Editing an antibody Fv against a Clostridium pasteurianum DUF1653 domain-containing protein

Target sequence: MYRYYRHFKGNWYVVRSIGRDTDTIKSKVAYQTLYSNTEKNIKEGDEFYRDYDEFIVETDKEKYPNAEQKYRFMNVEELKKQLGEERVKEMVNNELFGGR

Starting Fv, numbered sequentially along each chain: VH: DVKLVESGGGLVKLGGSLKLSCAASGFTDDGIYESWVRQTPEKRLELVAVIILGLGTDYYPDTVKGRFTISRDNAQNTLYLQMSSLKSEDTALYYCARGGPGIHIILQYWGQGTTLTVSS VL: DVVMTQTPLSLPVSLGDQASISCRSSQSLLNSKGEYRLHWYLQKPGQSPKLLIYKASNRASGVPDRFSGSGSGTDFTLKISRVEAEDLGVYFCSQDVFDLGTFGGGTKLEIK

The predicted pose of the binder on its target:
């Protein structure tokens, strides 16, 4: 499983695990931010949980027609297949590492 | 404790090739930003290669792009710099340097360096 | 390319003096995450560089509080409130916003 994912708005995450809720049987994704956002009170490394079904959904192209990636969250290998290696290297450099 | 040890430096003719190694020990597994930084005889520092583990991306300045390749052997915990088409301006002390835990790119750990001399 | 200019090139001091080293960049070092990506390293004689200050003002682990960093945008300063013999060496600033990142030319802190 590839651990690094990009949200289509340019925020990066690391997925720590995918497990099942024992009560609902639904799968959950545990992931951490690789960014900080003081306006939203997010610190790098904050841990979040999301239903797997919500994690794997396609990007809403009506609402976000300029989004480059098919799915709301995509790992680096999926991004390379869709967008090519050069574009993904730019994204990693600019977004994950803050522009260099 | 953590340690980075470079090796493989030496004297090489213009146009030649050389491969540097950097053995790492004592690190946790979650740091992913690894690099080579050189220090010229004039004592100027230049970052010449970066590899991002787990993302499969590598980066180079224009001064060495196409001539230098960074790579990693994860089983041996060893970073490499393959250099070719060497020029006199490549003469320097080469350090390996590593970011902190996770995705931190600030170069917190440095080795002792290994010297490359390019002669005519 | 981003040019990093350090002044002075050499800074002679007496032990116990305050020292101040300037680093200027040709472009703002504020990244898309809102961080000033200016770092300071000390290279003592015969040693490799060691991280001293990161993101303009944060001391690295084990760095004494007599070291402080400040500044924003393009102008940054490293101050040493009371210079000790172990502080002697060459100070480099660096940025990691543009390209792979670049280093300043260094400032040698030495005894008068």
């Amino acid at each position: 499983m590839y651990r690094y994912y990009r949200h289509f708005k340019g925020n990066w995450y690391v997925v720590r695990s995918i497990g099942r809720d024992t009560d609902t049987i639904k799968s959950k994704v545990a992931y951490q931010t690789l960014y900080s956002n003081t306006e939203k009170n997010i610190k790098e490394g904050d841990e979040f949980y999301r239903d797997y079904d919500e994690f794997i959904v396609e990007t809403d192209k009506e609402k976000y027609p300029n989004a480059e990636q098919k799915y709301r969250f995509m790992n680096v290998e999926e991004l390379k297949k869709q967008l090519g290696e050069e574009r993904v290297k730019e994204m990693v450099n600019n977004e994950l590492f803050g522009g260099r | 404790d953590v340690k980075l040890v470079e090796s493989g430096g030496g004297l090489v003719k213009l146009g030649g090739s050389l491969k540097l190694s950097c053995a790492a020990s004592g690190f946790t597994d979650d740091g992913i930003y690894e690099s080579w930084v050189r220090q010229t005889p004039e004592k100027r520092l230049e970052l010449v290669a970066v590899i991002i583990l787990g993302l499969g991306t590598d980066y180079y300045p224009d001064t060495v792009k196409g001539r230098f390749t960074i790579s990693r052997d994860n089983a041996q915990n060893t970073l490499y710099l393959q250099m070719s088409s060497l020029k006199s301006e490549d003469t320097a002390l080469y350090y390996c340097a590593r970011g902190g835990p996770g995705i931190h790119i600030i170069l917190q750990y440095w080795g002792q360096g290994t010297t490359l001399t390019v002669s005519s | 390319d981003v040019v990093m200019t350090q002044t002075p090139l050499s800074l002679p001091v007496s032990l116990g003096d305050q020292a101040s080293i300037s680093c200027r960049s040709s472009q703002s070092l504020l990244n898309s995450k809102g961080e000033y990506r200016l770092h300071w390293y000390l290279q003592k004689p015969g040693q490799s560089p060691k991280l001293l200050i990161y993101k303009a003002s944060n001391r690295a682990s084990g760095v004494p509080d007599r070291f402080s960093g400040s500044g924003s945008g393009t102008d940054f300063t490293l101050k040493i409130s009371r210079v000790e013999a172990e502080d002697l060496g060459v100070y480099f600033c660096s940025q990691d916003v543009f390209d792979l990142g670049t280093f300043g030319g260094g400032t040698k802190l030495e005894i008068k």

All structures and effects described here come from computation, and none has been tested in the laboratory.

What does light-chain N31Y, in CDR-L1, do to the starting design?

Result: Predicted binding is reduced. N31 rests against target G98, whereas the tyrosine variant cannot be placed reliably on the target. The ring may be too bulky to lie so close to the target's backbone.

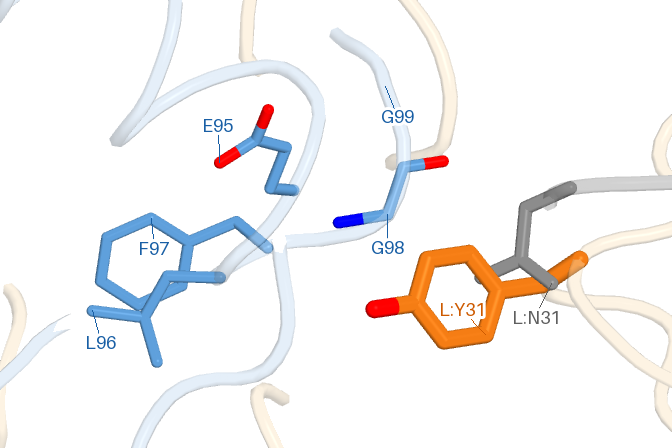
Light-chain N31Y laid onto the earlier pose beside target E95 to G99, with the old side chain gray, the new one orange and the target blue. The close-ups each come from a single predicted structure, whose polar contacts are dashed; the text follows the consensus of the predictions, so the two can differ.

What follows from light-chain D96A, in CDR-L3?

Result: The edit reduces predicted binding. D96 only grazes target R100, yet with alanine the binding pose becomes uncertain. The aspartate may offer a useful negative charge or help shape its loop.

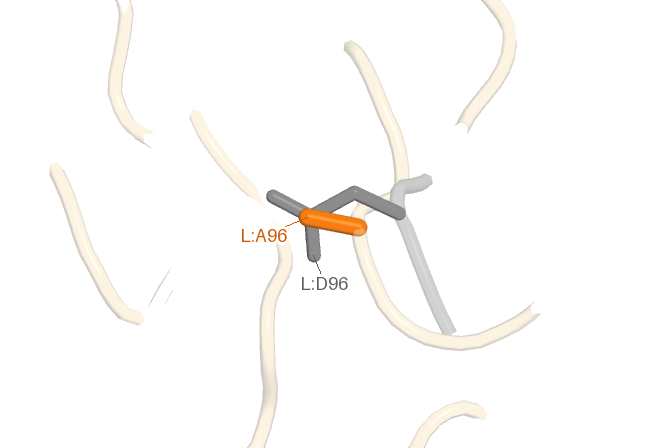
Light-chain D96A, with no target residue near enough to draw.

How does heavy-chain T57E, in CDR-H2, compare?

Result: Predicted binding is essentially unchanged. T57 lies against target K89, and E57 makes a backbone hydrogen bond with it. Heavy-chain L55 and G56 also gain contacts with this lysine while D58 and Y59 lose some, so the gains and losses may cancel.

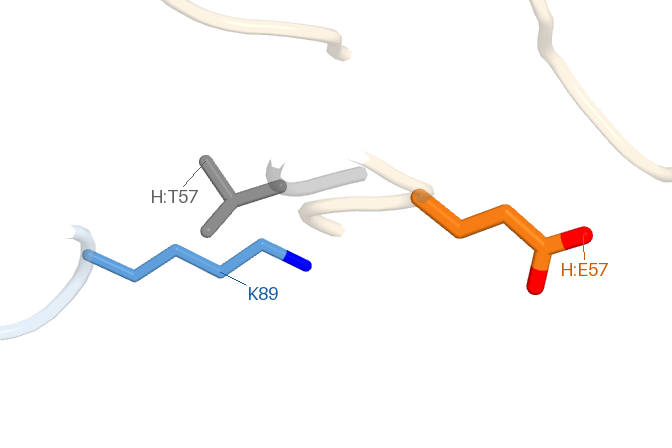
Heavy-chain T57E beside target K89, with the old binder laid onto the new pose.

What happens when heavy-chain D58E joins light-chain D96S?

Result: The pair reduces predicted binding. D58, in CDR-H2, has a salt bridge and a backbone hydrogen bond with target K89, and D96 brushes target R100. The variant has no dependable pose despite keeping the charge at 58, but either edit could be responsible.

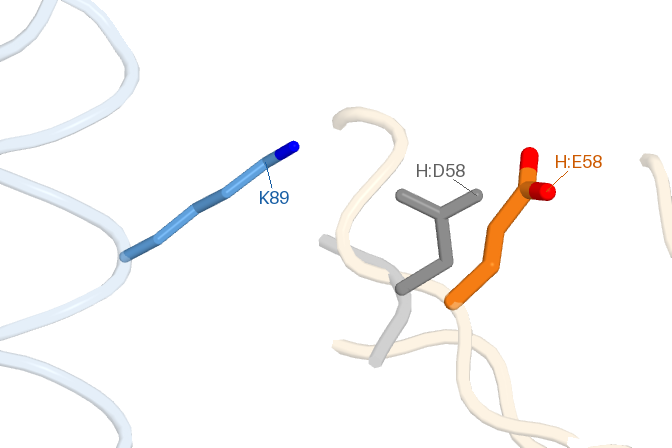
Heavy-chain D58E near target K89.

What about heavy-chain D58A with light-chain L100Q?

Result: Predicted binding is reduced, and the pose is unresolved. Alanine cannot form the salt bridge to target K89, and glutamine puts a polar group where a CDR-L3 leucine skims target R100. Their effects cannot be separated.

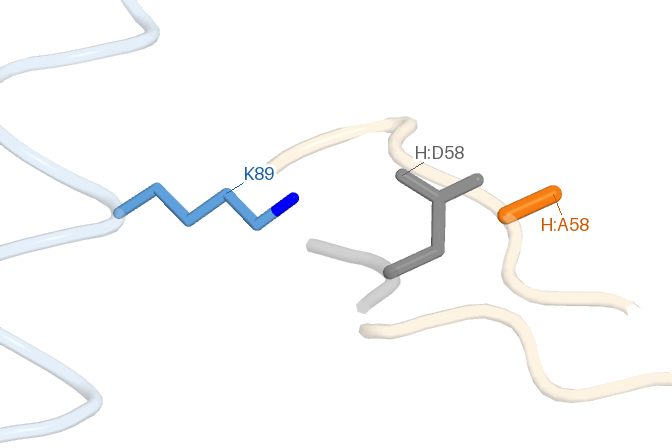
Heavy-chain D58A near target K89.

How does heavy-chain G54D fare alongside light-chain D96S?

Result: This combination reduces predicted binding and leaves no trustworthy pose. G54, in CDR-H2, just reaches target Y4, and aspartate might crowd that spot or strain the loop. However, the variant also removes D96 near target R100, which may be enough by itself.

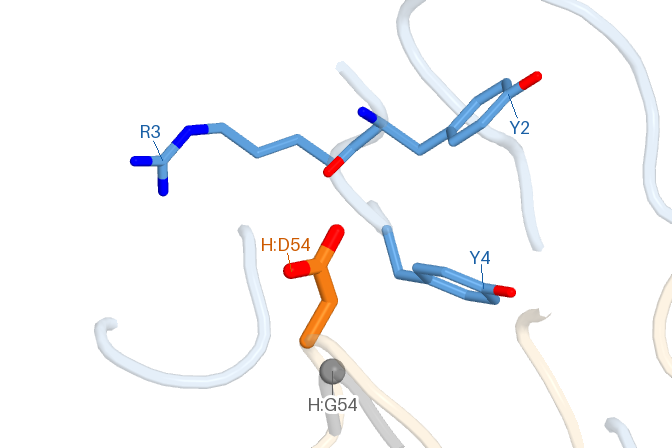
Heavy-chain G54D near target Y2, R3 and Y4.

What is the effect of heavy-chain G102N, in CDR-H3?

Result: Predicted binding is improved, and this variant replaces the starting design as the running best. Neither residue touches the target consistently, so the effect may be indirect, perhaps through loop shape. Heavy-chain D30 gains a salt bridge to target R3 and contact with target Y4, and heavy-chain L53 meets target V92, while several contacts with target K89 disappear.

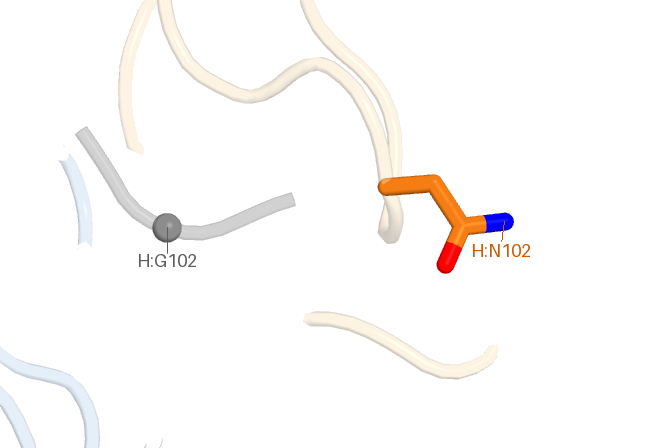
Heavy-chain G102N, with the old binder laid onto the new pose and no target residue near enough to draw.

What does heavy-chain Y33V, in CDR-H1, do to the running best?

Result: It reduces predicted binding. Valine still meets target F97, as tyrosine does, but contacts rearrange elsewhere, and heavy-chain D30 loses target R3 and Y4. A short, beta-branched side chain may seat this loop less well.

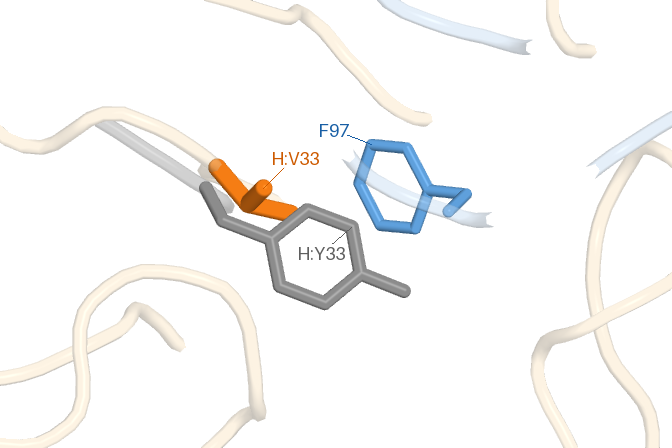
Heavy-chain Y33V beside target F97.

What comes of heavy-chain L55F and I105F together?

Result: The pair improves predicted binding, and both edits enter the running best. In CDR-H2, L55 contacts target E85, V88, K89 and V92; F55 keeps these and adds V76 and K80. A broad ring plausibly suits this helical patch of valines and long side-chain stems. In CDR-H3, F105 keeps isoleucine's contact with target L96 and trades F97 for R100, whose flat charged group can pair well with a ring. Neither edit can be credited alone.

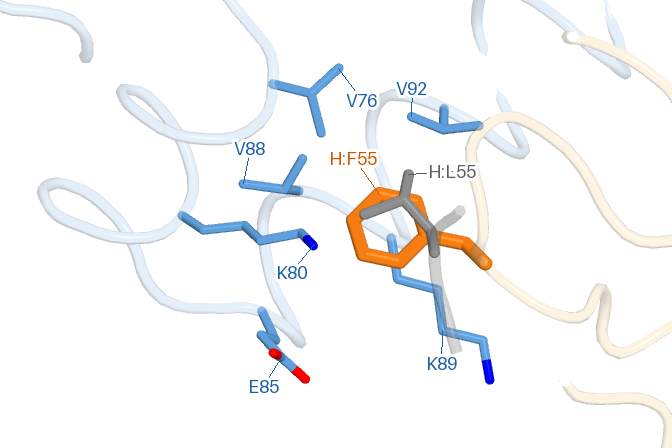
Heavy-chain L55F among target V76, K80, E85, V88, K89 and V92.

Where do heavy-chain I52M and F55I, both in CDR-H2, lead?

Result: Predicted binding stays about level, so neither is kept. M52 retains target L96 and F97 but exchanges V92 for R100. I55 holds only target K80 and K89 from phenylalanine's wide patch. New contacts elsewhere, including heavy-chain L53 with target V76, may compensate.

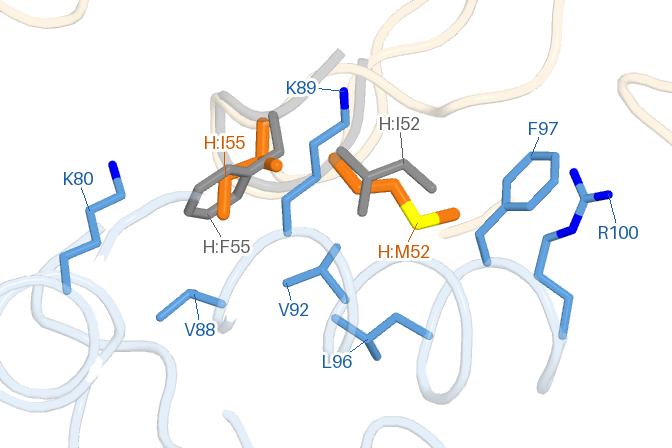
Heavy-chain F55I and I52M with target K80, V88, K89, V92, L96, F97 and R100.

How does light-chain D96Y perform?

Result: Predicted binding is reduced. In the running best, D96 makes a backbone hydrogen bond with target R100. Tyrosine lies against target F97 instead, and light-chain D99 also loses its bond to R100. Every variant replacing D96 so far does worse, suggesting that aspartate helps position this loop at the target's C-terminus.

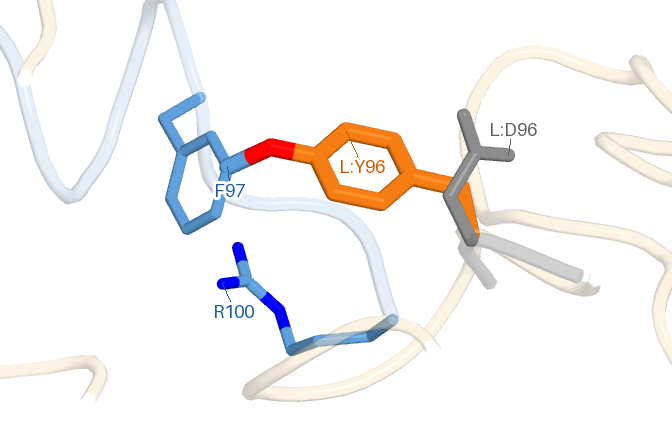
Light-chain D96Y near target F97 and R100.

What if heavy-chain Y33W is combined with the reversion N102G?

Result: There is no real change in predicted binding, and the running best stands. W33 keeps the contact with target F97 and extends to R100. N102, which by now hydrogen-bonds to target R16, gives way to a glycine that only grazes target E44 and G45, and heavy-chain P101 loses its bond to R16 too. The larger ring may offset these losses.

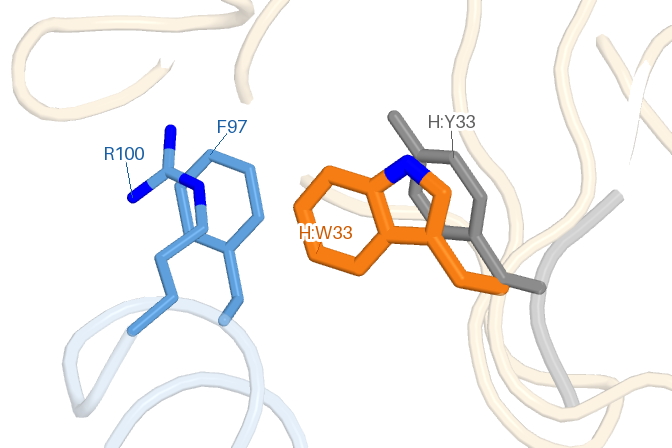
Heavy-chain Y33W beside target F97 and R100.

What do heavy-chain G31E and V50F do as a pair?

Result: They reduce predicted binding. In CDR-H1, E31 forms a salt bridge with target R16 where glycine has no lasting contact, and in CDR-H2, F50 meets target F97 just as valine does. But the binder shifts: heavy-chain I32 loses target Y4, and heavy-chain I52 loses target V92 and F97. The lost hydrophobic packing may outweigh the new charge pairing, though which edit causes the shift is unclear.

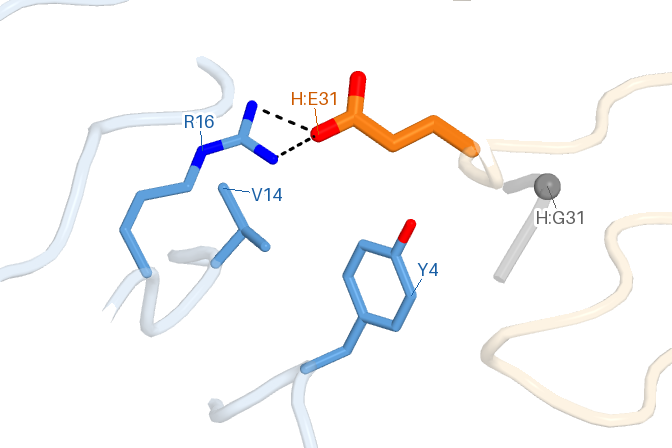
Heavy-chain G31E near target Y4, V14 and R16.

What is the outcome of heavy-chain Y33L with light-chain F98G?

Result: Predicted binding is improved, and both edits join the running best. L33 has only a faint contact with target F97, less than tyrosine's. In CDR-L3, F98 has no consistent partner, whereas G98 makes a backbone hydrogen bond with target R100, although light-chain D99 loses its own. Glycine may let the loop fit the target's tail more closely, but neither edit is tried alone. Heavy-chain T28 also gains a backbone hydrogen bond with target R3, and heavy-chain F105 reaches target E44.

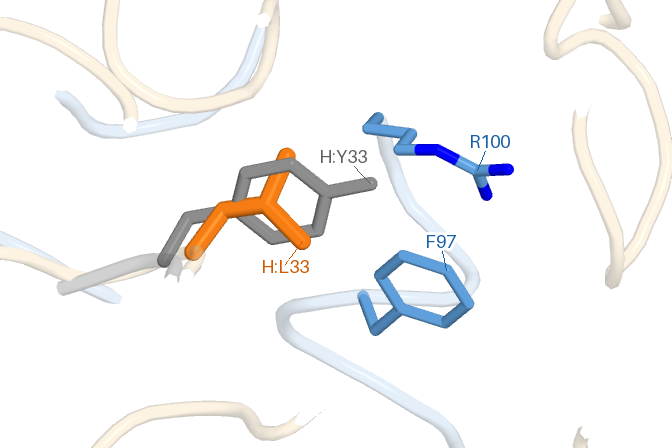
Heavy-chain Y33L near target F97 and R100.

Does light-chain K33T, in CDR-L1, make a difference?

Result: Predicted binding is about the same, and the edit is not kept. Lysine touches target S36 and G99, while threonine reaches only S36, and light-chain E35 loses its hydrogen bond to that serine. Heavy-chain L53 gains target V92. The lysine's length and charge seem dispensable.

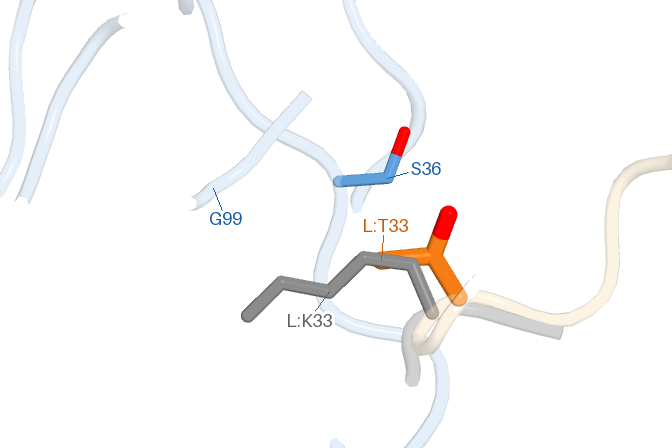
Light-chain K33T near target S36 and G99.

The best design overall carries heavy-chain Y33L, L55F, G102N and I105F with light-chain F98G. Its predicted binding is greatly improved over the start, and its interface is modelled with confidence.

Its sequence is: VH: DVKLVESGGGLVKLGGSLKLSCAASGFTDDGILESWVRQTPEKRLELVAVIILGFGTDYYPDTVKGRFTISRDNAQNTLYLQMSSLKSEDTALYYCARGGPNIHFILQYWGQGTTLTVSS VL: DVVMTQTPLSLPVSLGDQASISCRSSQSLLNSKGEYRLHWYLQKPGQSPKLLIYKASNRASGVPDRFSGSGSGTDFTLKISRVEAEDLGVYFCSQDVGDLGTFGGGTKLEIK

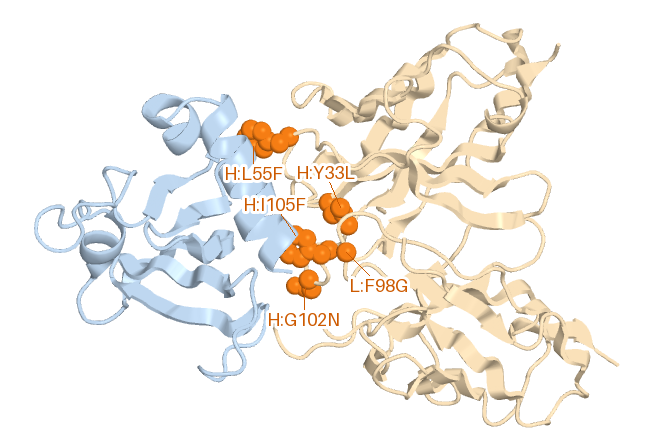
The whole final complex, with the target pale blue, the binder pale orange and side chains that differ from the start as orange spheres.

For this target, the predictions favor hydrophobic coverage of the C-terminal helical region. Heavy-chain F55 spans target V76, K80, V88, K89 and V92, though isoleucine is tolerated there alongside M52. Heavy-chain V50, I52 and Y59 surround target F97. Aliphatic heavy-chain I32 and L53 cover target Y4 and L96, and aromatic heavy-chain F105 meets target E44, L96 and R100.

Around this core they favor polar contacts. Target R100 forms backbone hydrogen bonds with light-chain N31, D96 and G98, which argues for small polar residues or glycine there. Light-chain K55 supplies a positive charge for target E44, and heavy-chain P101 makes a backbone bond with target R16, next to the favored N102.

The predictions discourage replacing light-chain D96, putting tyrosine at light-chain 31 or valine at heavy-chain 33, and adding a salt bridge at the cost of hydrophobic packing. Heavy-chain G54D, G31E, V50F, D58E and D58A and light-chain L100Q also warrant caution, although each is tried only with a second edit.